Researcher: The target is an archaeal methylated-DNA-[protein]-cysteine S-methyltransferase DNA binding domain-containing protein, with the sequence: MGKQKEARQNRLIREIYNFVCVNPGVGSAAIYGYLAADLKMRNQGLSARKIGFFIPRYCKKYIRIEKRSEGRMYFPIESLDNKIEDV

The starting nanobody, numbered sequentially along its chain, is: QVQLAESGGGLVQPGGSLRLSCSASGGFSRIALVGWYRQAPGKQRELVASIFLRLSDRTNYADSVKGRFTISRDNVEKRVYLEMNNLKPEDTAVYYCNAKFGNTEYWGQGTQVTVSS

This is the structural model for those sequences.
């Protein structure tokens, strides 16, 4: 039970991080659009708002957050230098 | 700056196989996404396959190559490969390695793949 939830959470972290790595400075709406293009994820209750809550809670290790007048913008933390282990 | 070098192209008969290789000067430590693109004469350059190098080896493929091509990486040799099986004449193109992280993007010079009987 805990391992299955952790695996799904880790997969979501990876998908968000990978998208931000090649699309720096995007907001949660763009991230949601990317994730929703996967048919298996479109009906899982995700939304731009839920992604906005998820990133600061689970992705702070990998994603830097900049607050702007139109909302939050997300950037990869480059100091990791591919030392991120497989999860 | 990162320099990309492709190898493994050549002439092959239909149904044959080739393995393309991409290396990067200094390795891929500051790269998050590697893609193979191809361009046939008179056509636009198109993505063939891509692999994310951070947190996981998530891959993506063009529909025209699914089940025939496999992208992979080798952390020991510091290379990204494109294994091409069951090659068809329509796979004939110059194949390019592309590497991305953030606002940084690099292209190789390309390697010719020709599938002809």
């Amino acid at each position: 039970m805990g391992k299955q939830k952790e695996a799904r959470q880790n997969r979501l972290i990876r998908e968000i991080y990978n998208f931000v790595c090649v699309n720096p400075g995007v907001g949660s709406a763009a991230i949601y659009g990317y994730l929703a293009a996967d048919l298996k994820m479109r009906n899982q209750g995700l939304s731009a708002r839920k992604i906005g809550f998820f990133i600061p809670r689970y992705c702070k290790k990998y994603i830097r957050i900049e607050k702007r007048s139109e909302g939050r913008m997300y950037f990869p933390i480059e100091s990791l230098d591919n030392k991120i282990e497989d999860v | 700056q990162v320099q990309l070098a492709e190898s493994g192209g050549g002439l092959v008969q239909p149904g044959g196989s080739l393995r393309l290789s991409c290396s990067a000067s200094g390795g891929f430590s500051r790269i998050a996404l590697v893609g193979w693109y191809r361009q046939a004469p008179g056509k636009q350059r198109e993505l063939v396959a891509s692999i994310f190098l951070r947190l996981s080896d998530r891959t993506n493929y063009a529909d025209s190559v699914k089940g025939r091509f496999t992208i992979s990486r080798d952390n020991v040799e510091k290379r990204v490969y494109l294994e091409m099986n069951n090659l068809k004449p329509e796979d004939t193109a110059v194949y390019y390695c592309n590497a991305k992280f953030g606002n940084t993007e690099y292209w190789g010079q390309g390697t010719q793949v020709t599938v002809s009987s």

Modeller: All structures and outcomes here are computed, not measured by experiment.

Researcher: How does binding shift, if at all, with L33A and N103I?

Modeller: It is predicted to shift sharply downward. Binder Leu33 in CDR1 rests against Val22 on a target helix, while CDR3's Asn103 only grazes target Pro24. The variant has no reliable pose. Alanine may be too short to cover the valine, but either mutation could be responsible.

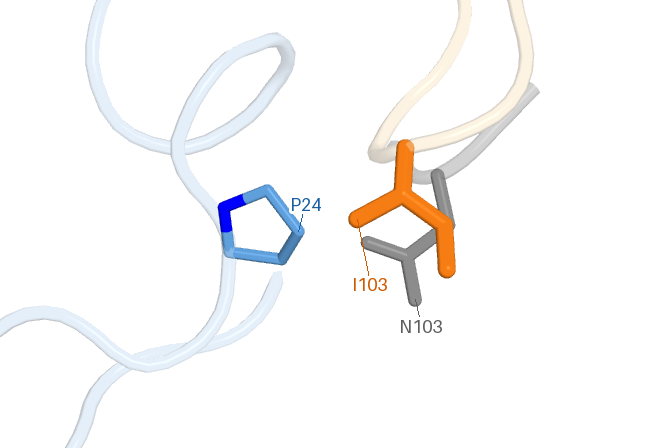
N103I near target Pro24, overlaid on the earlier pose, with the old side chain gray, the new one orange and target residues blue. In every panel, a dashed line is a polar contact in that particular model; the text goes by what most predictions agree on, which may be fewer bonds.

Researcher: Suppose someone swaps in S29V and L55Y. Is that an upgrade?

Modeller: No, a large predicted downgrade. Binder Ser29 in CDR1 just brushes target Asn82, whereas Leu55 in CDR2 nestles against target Arg14, Tyr17 and Tyr62. No convincing pose remains. Tyrosine may crowd that site, though this pair cannot show it.

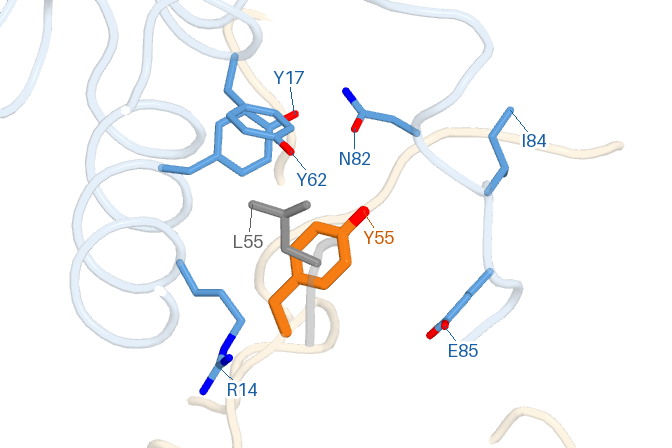
L55Y among target Arg14, Tyr17, Tyr62 and Ile84.

Researcher: Do R30K and K100R reduce affinity?

Modeller: No, predicted affinity stays about as it is. In CDR1, Lys30 loses the salt bridge that Arg30 makes with target Glu78. In CDR3, Lys100 hardly reaches target Val22, but Arg100 lies against it and hydrogen-bonds to its backbone. Binder Arg58 also gains a hydrogen bond to target Tyr34. Gains and loss may cancel, and the starting design remains the reference.

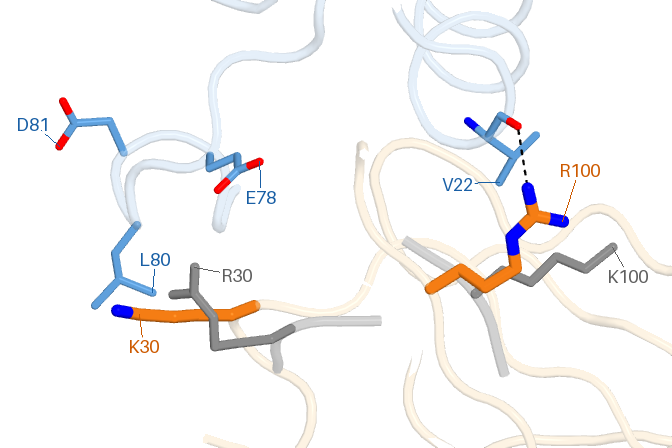
R30K and K100R with target Val22, Glu78, Leu80 and Asp81.

Researcher: Tag L55Y alone as better, worse or tie.

Modeller: Worse, by prediction. Leucine's fit against target Arg14, Tyr17 and Tyr62 gives way to an uncertain pose. The long, rigid ring probably suits this spot less well than a compact branched chain. The drop is smaller than with S29V included, so that mutation may add harm.

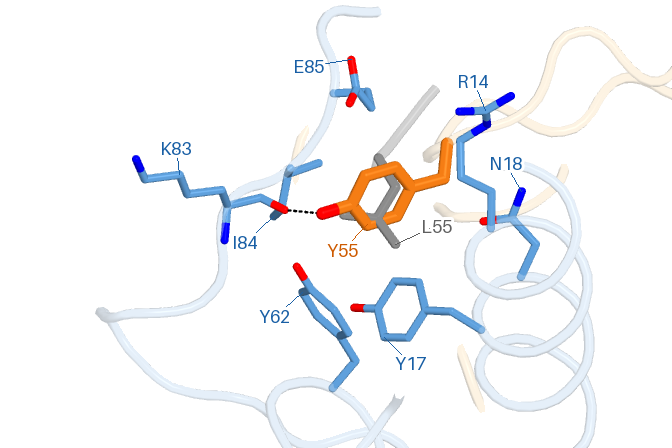
L55Y with target Arg14, Tyr17, Asn18 and Tyr62.

Researcher: Which way does binding move with R30Y and L33E?

Modeller: Far downward in the prediction, with no dependable pose. Tyrosine cannot replace binder Arg30's salt bridge to target Glu78, and glutamate puts a charge where Leu33 covers the nonpolar target Val22. Both are plausible costs.

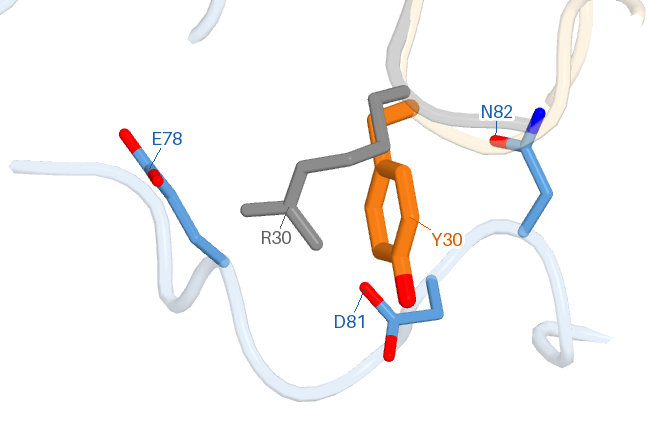
R30Y near target Glu78, Asp81 and Asn82, overlaid on the earlier pose.

Researcher: Would R54N with G102L be an upgrade?

Modeller: No, the model gives a steep downgrade and no settled pose. Binder Arg54 in CDR2 lies along target Tyr17 and hydrogen-bonds to target Asn82, while Gly102 in CDR3 makes a backbone-to-backbone hydrogen bond with target Cys21. Asparagine may lack the reach, or leucine may obstruct the close backbone approach.

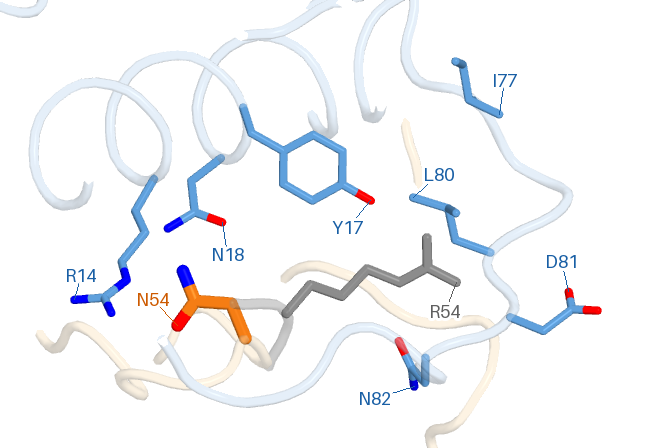
R54N near target Tyr17, Leu80 and Asn82, overlaid on the earlier pose.

Researcher: Does G102A lower affinity?

Modeller: No, computed affinity is essentially unchanged. Binder Ala102 keeps the backbone bond to target Cys21, so a methyl group seems to fit. Binder Arg30 loses its salt bridge to target Glu78 at no evident net cost. The reference stays.

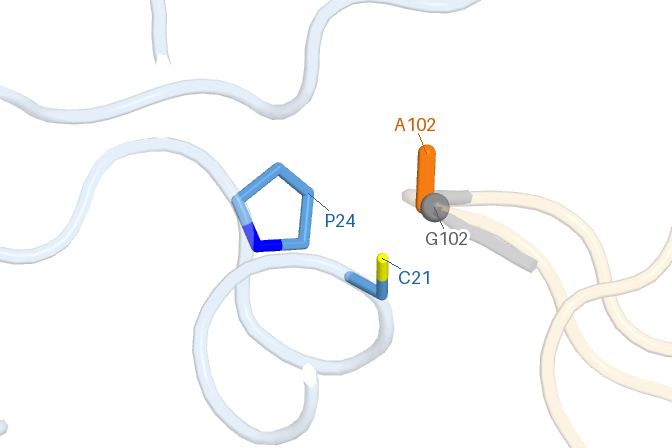
G102A beside target Cys21 and Pro24.

Researcher: Better, worse or tie for R58M and F101E?

Modeller: Predicted to be much worse, without a credible pose. Binder Arg58 in CDR2 gives up a salt bridge to target Glu15. In CDR3, Phe101 sits against target Cys21, Pro76 and Glu78, so glutamate there removes a nonpolar surface and may repel Glu78. The two effects cannot be separated.

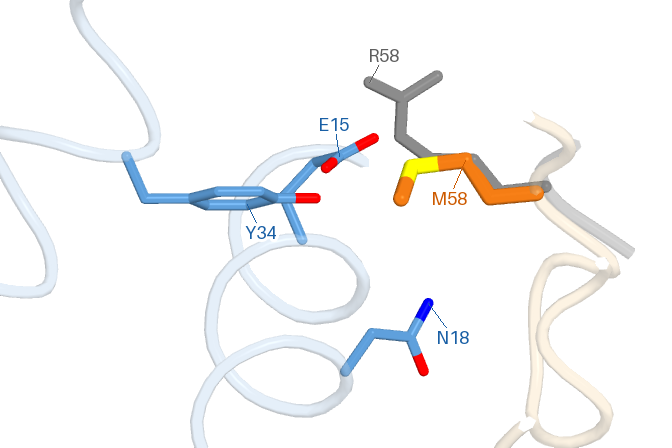
R58M near target Glu15, Asn18 and Tyr34, overlaid on the earlier pose.

Researcher: How does binding respond to R58T?

Modeller: It is predicted to shift upward. The salt bridge to target Glu15 goes, and binder Thr58 only skims target Arg14 and Asn18. However, the pose moves and binder Ser56 gains a hydrogen bond to Arg14. The shorter, uncharged side chain may let CDR2 settle closer to that positive residue. This becomes the reference.

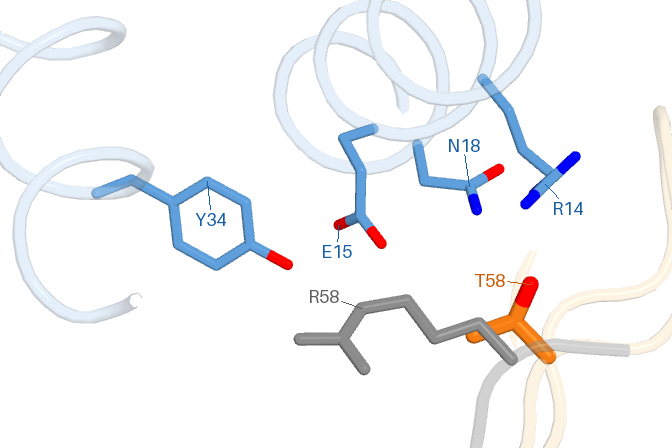
R58T with target Arg14, Glu15, Asn18 and Tyr34.

Researcher: Suppose L33F and T104R go in next. An upgrade?

Modeller: Yes, a predicted upgrade. Binder Phe33 still covers target Val22, now with a broader nonpolar face. In CDR3, Thr104 has no lasting contact, whereas Arg104 forms a salt bridge with target Glu78. The pose adjusts, and binder Leu55 loses contact with target Ile84. Either mutation could supply the gain, and both join the reference.

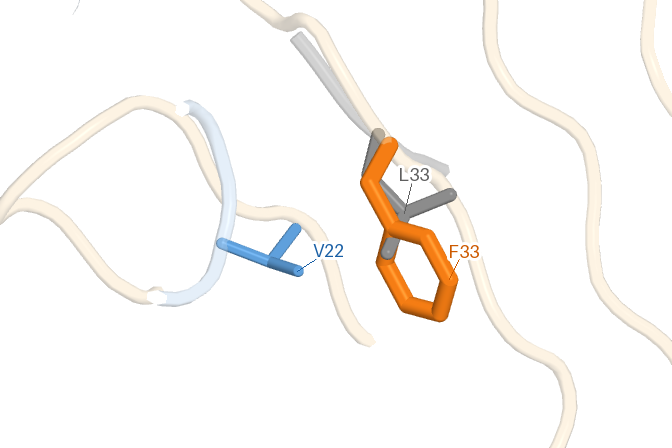
L33F beside target Val22.

Researcher: Does N103W weaken binding?

Modeller: No, modelled binding stays about level. Binder Asn103 scarcely meets target Pro24, while tryptophan lies against both Pro24 and Phe75 of the target. Rings commonly pair well with such residues, so the contacts don't explain the lack of gain. The mutation is not kept.

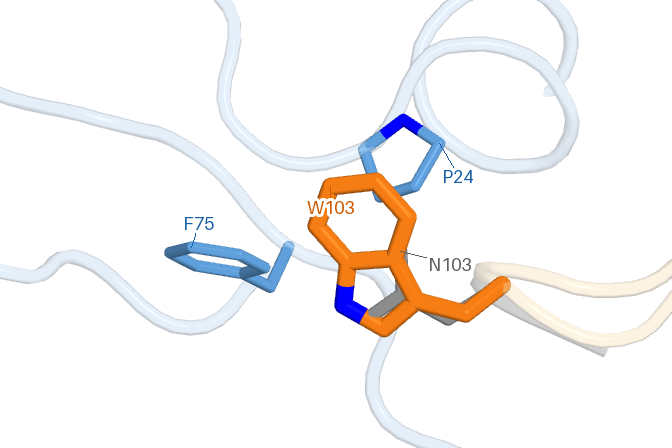
N103W with target Pro24 and Phe75.

Researcher: How would you tag G26W with F101Y?

Modeller: Far worse, as computed. Binder position 26 in CDR1 makes no consistent target contact either way. Tyr101 keeps phenylalanine's contacts with target Cys21, Pro76 and Glu78 and adds a hydrogen bond to target Asp81. The contacts don't account for the drop. Losing glycine's flexibility or partly burying a hydroxyl might.

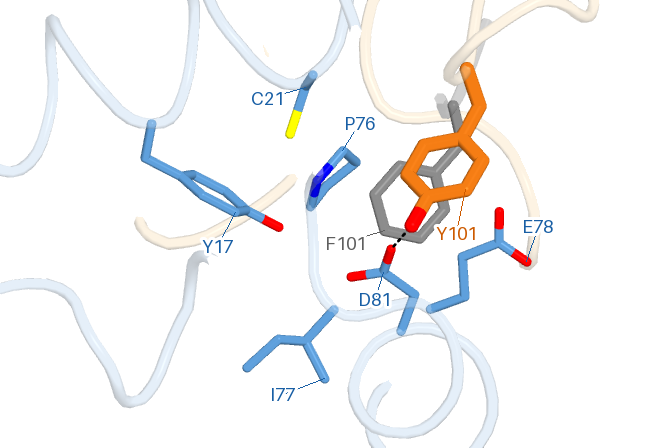
F101Y with target Cys21, Pro76, Glu78 and Asp81.

Researcher: What shift, if any, comes with S56A and G102A?

Modeller: An upward one is predicted. In CDR2, Ser56's hydrogen bond to target Arg14 is replaced by a backbone bond between Ala56 and target Val87. Binder Ala102 keeps the bond to target Cys21. Binder Leu55 gains contact with target Ile84 and Val87, and binder Arg30 hydrogen-bonds to the backbone of target Glu78. G102A alone ties on an earlier reference, so S56A may matter more, but it is not isolated. Both are carried forward.

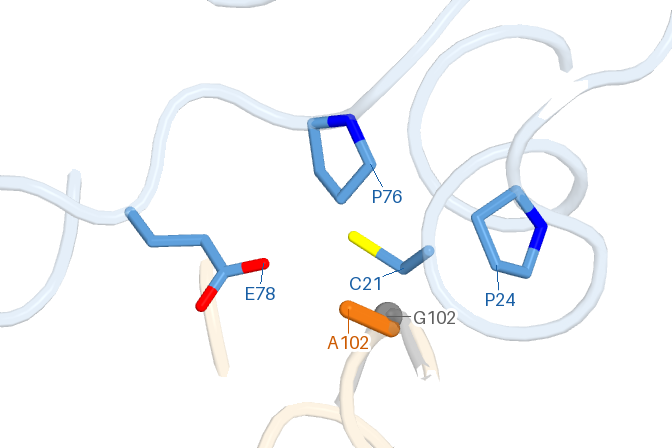
G102A with target Cys21, Pro24, Pro76 and Glu78.

Researcher: Is swapping in R54M and R104K an upgrade?

Modeller: No, a major predicted downgrade, leaving no trustworthy pose. Binder Arg54 now lies on target Tyr17 and hydrogen-bonds to it and to the backbones of target Leu80 and Ile84. Methionine is long but cannot donate side-chain hydrogen bonds. Lysine retains binder Arg104's charge but may pair less well with target Glu78. Either change could matter.

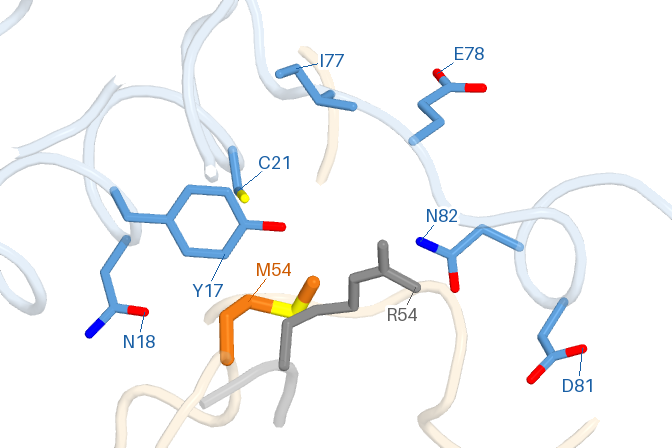
R54M with target Tyr17, Cys21, Asp81 and Asn82.

Researcher: Do S29T and F101L cost affinity?

Modeller: Yes, predicted affinity falls greatly. Binder Ser29's faint touch on target Asp81 disappears, and Leu101 holds none of the ring's contacts with target Cys21, Pro76 and Glu78. In the altered pose, binder Arg54 meets target Cys21 and binder Asn103 bonds to target Val22, but binder Arg30, Phe33 and Arg54 lose their links to target Glu78, Val22 and Tyr17, respectively.

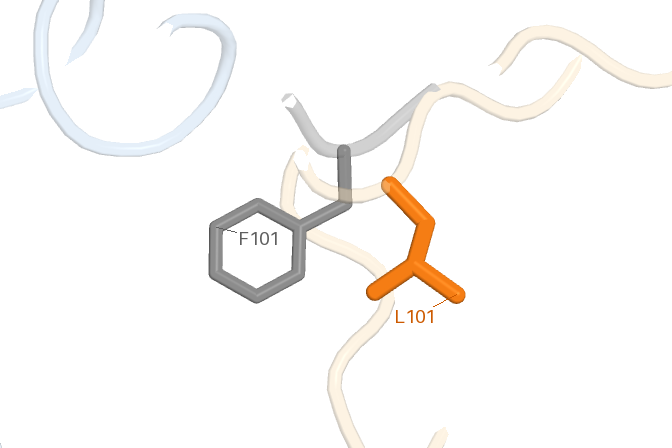
F101L, with the old binder overlaid on the new pose and no target residue close enough to draw.

Researcher: And F101L alone: better, worse or tie?

Modeller: Much worse in the model, with no stable pose, so this mutation suffices for a large loss. Leucine is hydrophobic too, but probably lacks the flat, broad shape needed to span target Cys21, Pro76 and Glu78.

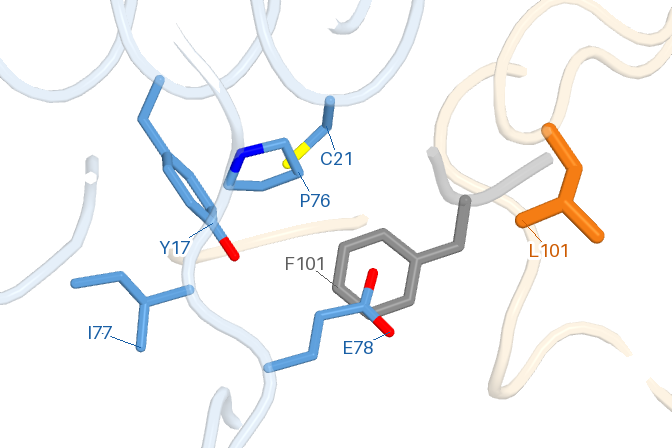
F101L with target Tyr17, Cys21, Pro76 and Glu78.

Researcher: Where does A102H take binding?

Modeller: Steeply downward, the prediction says. Binder His102 keeps the backbone bond to target Cys21, adds hydrogen bonds to target Val22 and Asp81, and presses on target Pro24 and Pro76. Yet the pose moves. Despite new contacts elsewhere, binder Arg54 loses its hydrogen bonds to target Tyr17 and Leu80, and binder Arg30 its bond to target Glu78. The bulkier residue seems to gain locally by displacing the rest of the interface.

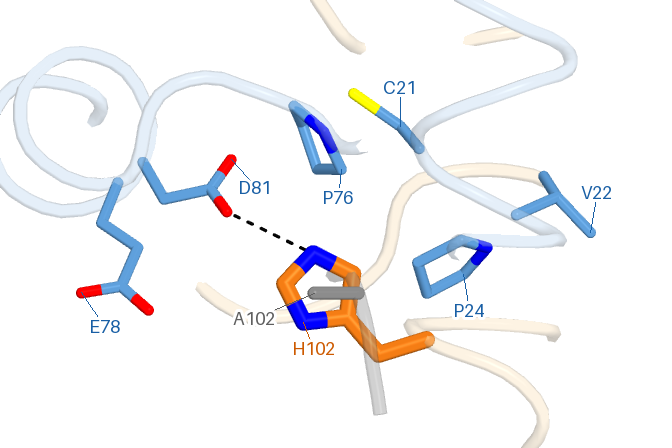
A102H with target Cys21, Val22, Pro24, Pro76 and Asp81.

Researcher: Suppose we take F33I and L55F. Is that an upgrade?

Modeller: No, a large computed downgrade, with the pose left uncertain. Isoleucine offers target Val22 a different shape from binder Phe33. Binder Leu55 is surrounded by target Arg14, Tyr17, Tyr62, Ile84 and Val87, where a ring may fit poorly. That agrees with L55Y, although neither mutation here is isolated.

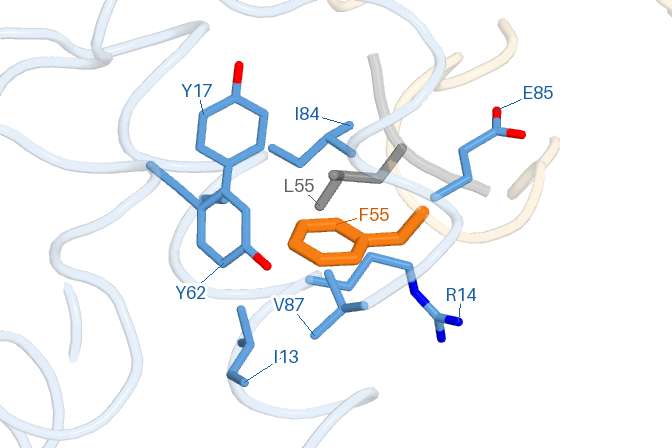
L55F among target Arg14, Tyr17, Tyr62, Ile84 and Val87.

Researcher: Do F33T and F52A reduce affinity?

Modeller: Yes, a heavy reduction is expected, and no clear pose emerges. Binder Phe33 covers target Val22, and Phe52 in CDR2 covers target Asn18 and Val22. Shrinking both probably strips much of the nonpolar cover from this part of the helix.

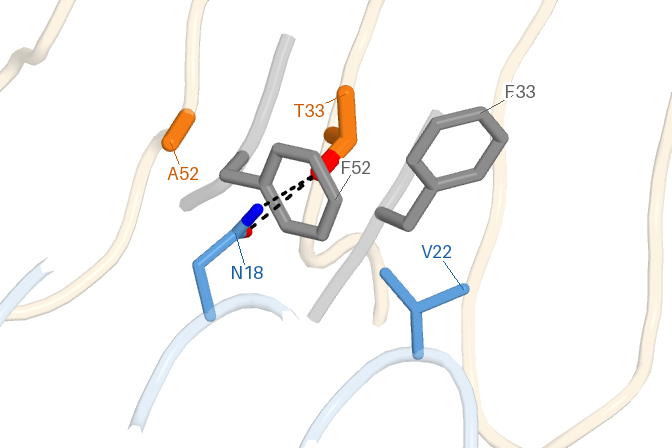
F52A and F33T beside target Asn18 and Val22.

Researcher: Which design comes out best overall?

Modeller: The one carrying L33F, S56A, R58T, G102A and T104R. It is predicted to bind far better than the start, with moderate confidence in its interface. Its sequence is: QVQLAESGGGLVQPGGSLRLSCSASGGFSRIAFVGWYRQAPGKQRELVASIFLRLADTTNYADSVKGRFTISRDNVEKRVYLEMNNLKPEDTAVYYCNAKFANREYWGQGTQVTVSS

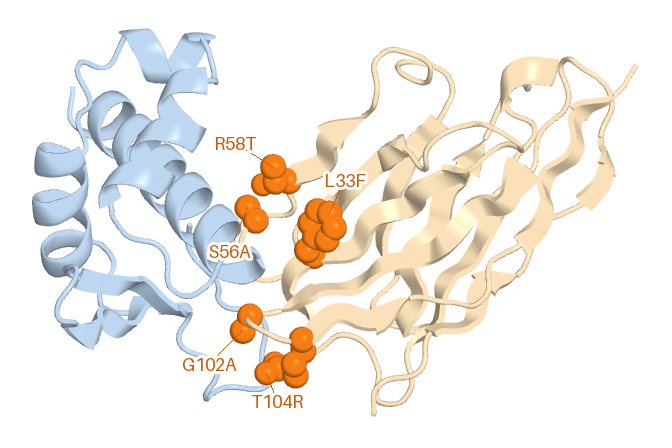
The final complex, with the target pale blue, the binder pale orange and side chains that differ from the start as orange spheres.

Researcher: What does this target want from a binder?

Modeller: The predictions favor well-fitted nonpolar side chains along the target helix from Arg14 to Val22. Binder Phe33 and Phe52 cover Val22, Leu55 fits among Arg14, Tyr17 and Tyr62, and Phe101 spans Cys21 and Pro76. Single mutations support leucine at binder position 55, phenylalanine at 101, glycine or alanine at 102 for the backbone bond to target Cys21, and threonine over arginine at 58.

Evidence from paired mutations is less direct. It favors binder Arg54 between target Tyr17 and the following loop region around Leu80, Arg104 opposite target Glu78, and Ala56 by target Val87.

The predictions argue against rings at binder position 55, bulk at 102, leucine or charge at 101, and probably small or charged residues facing target Val22. Extra contacts are not enough by themselves: tryptophan at 103 brings no predicted gain, and histidine at 102 appears to cost more than it adds.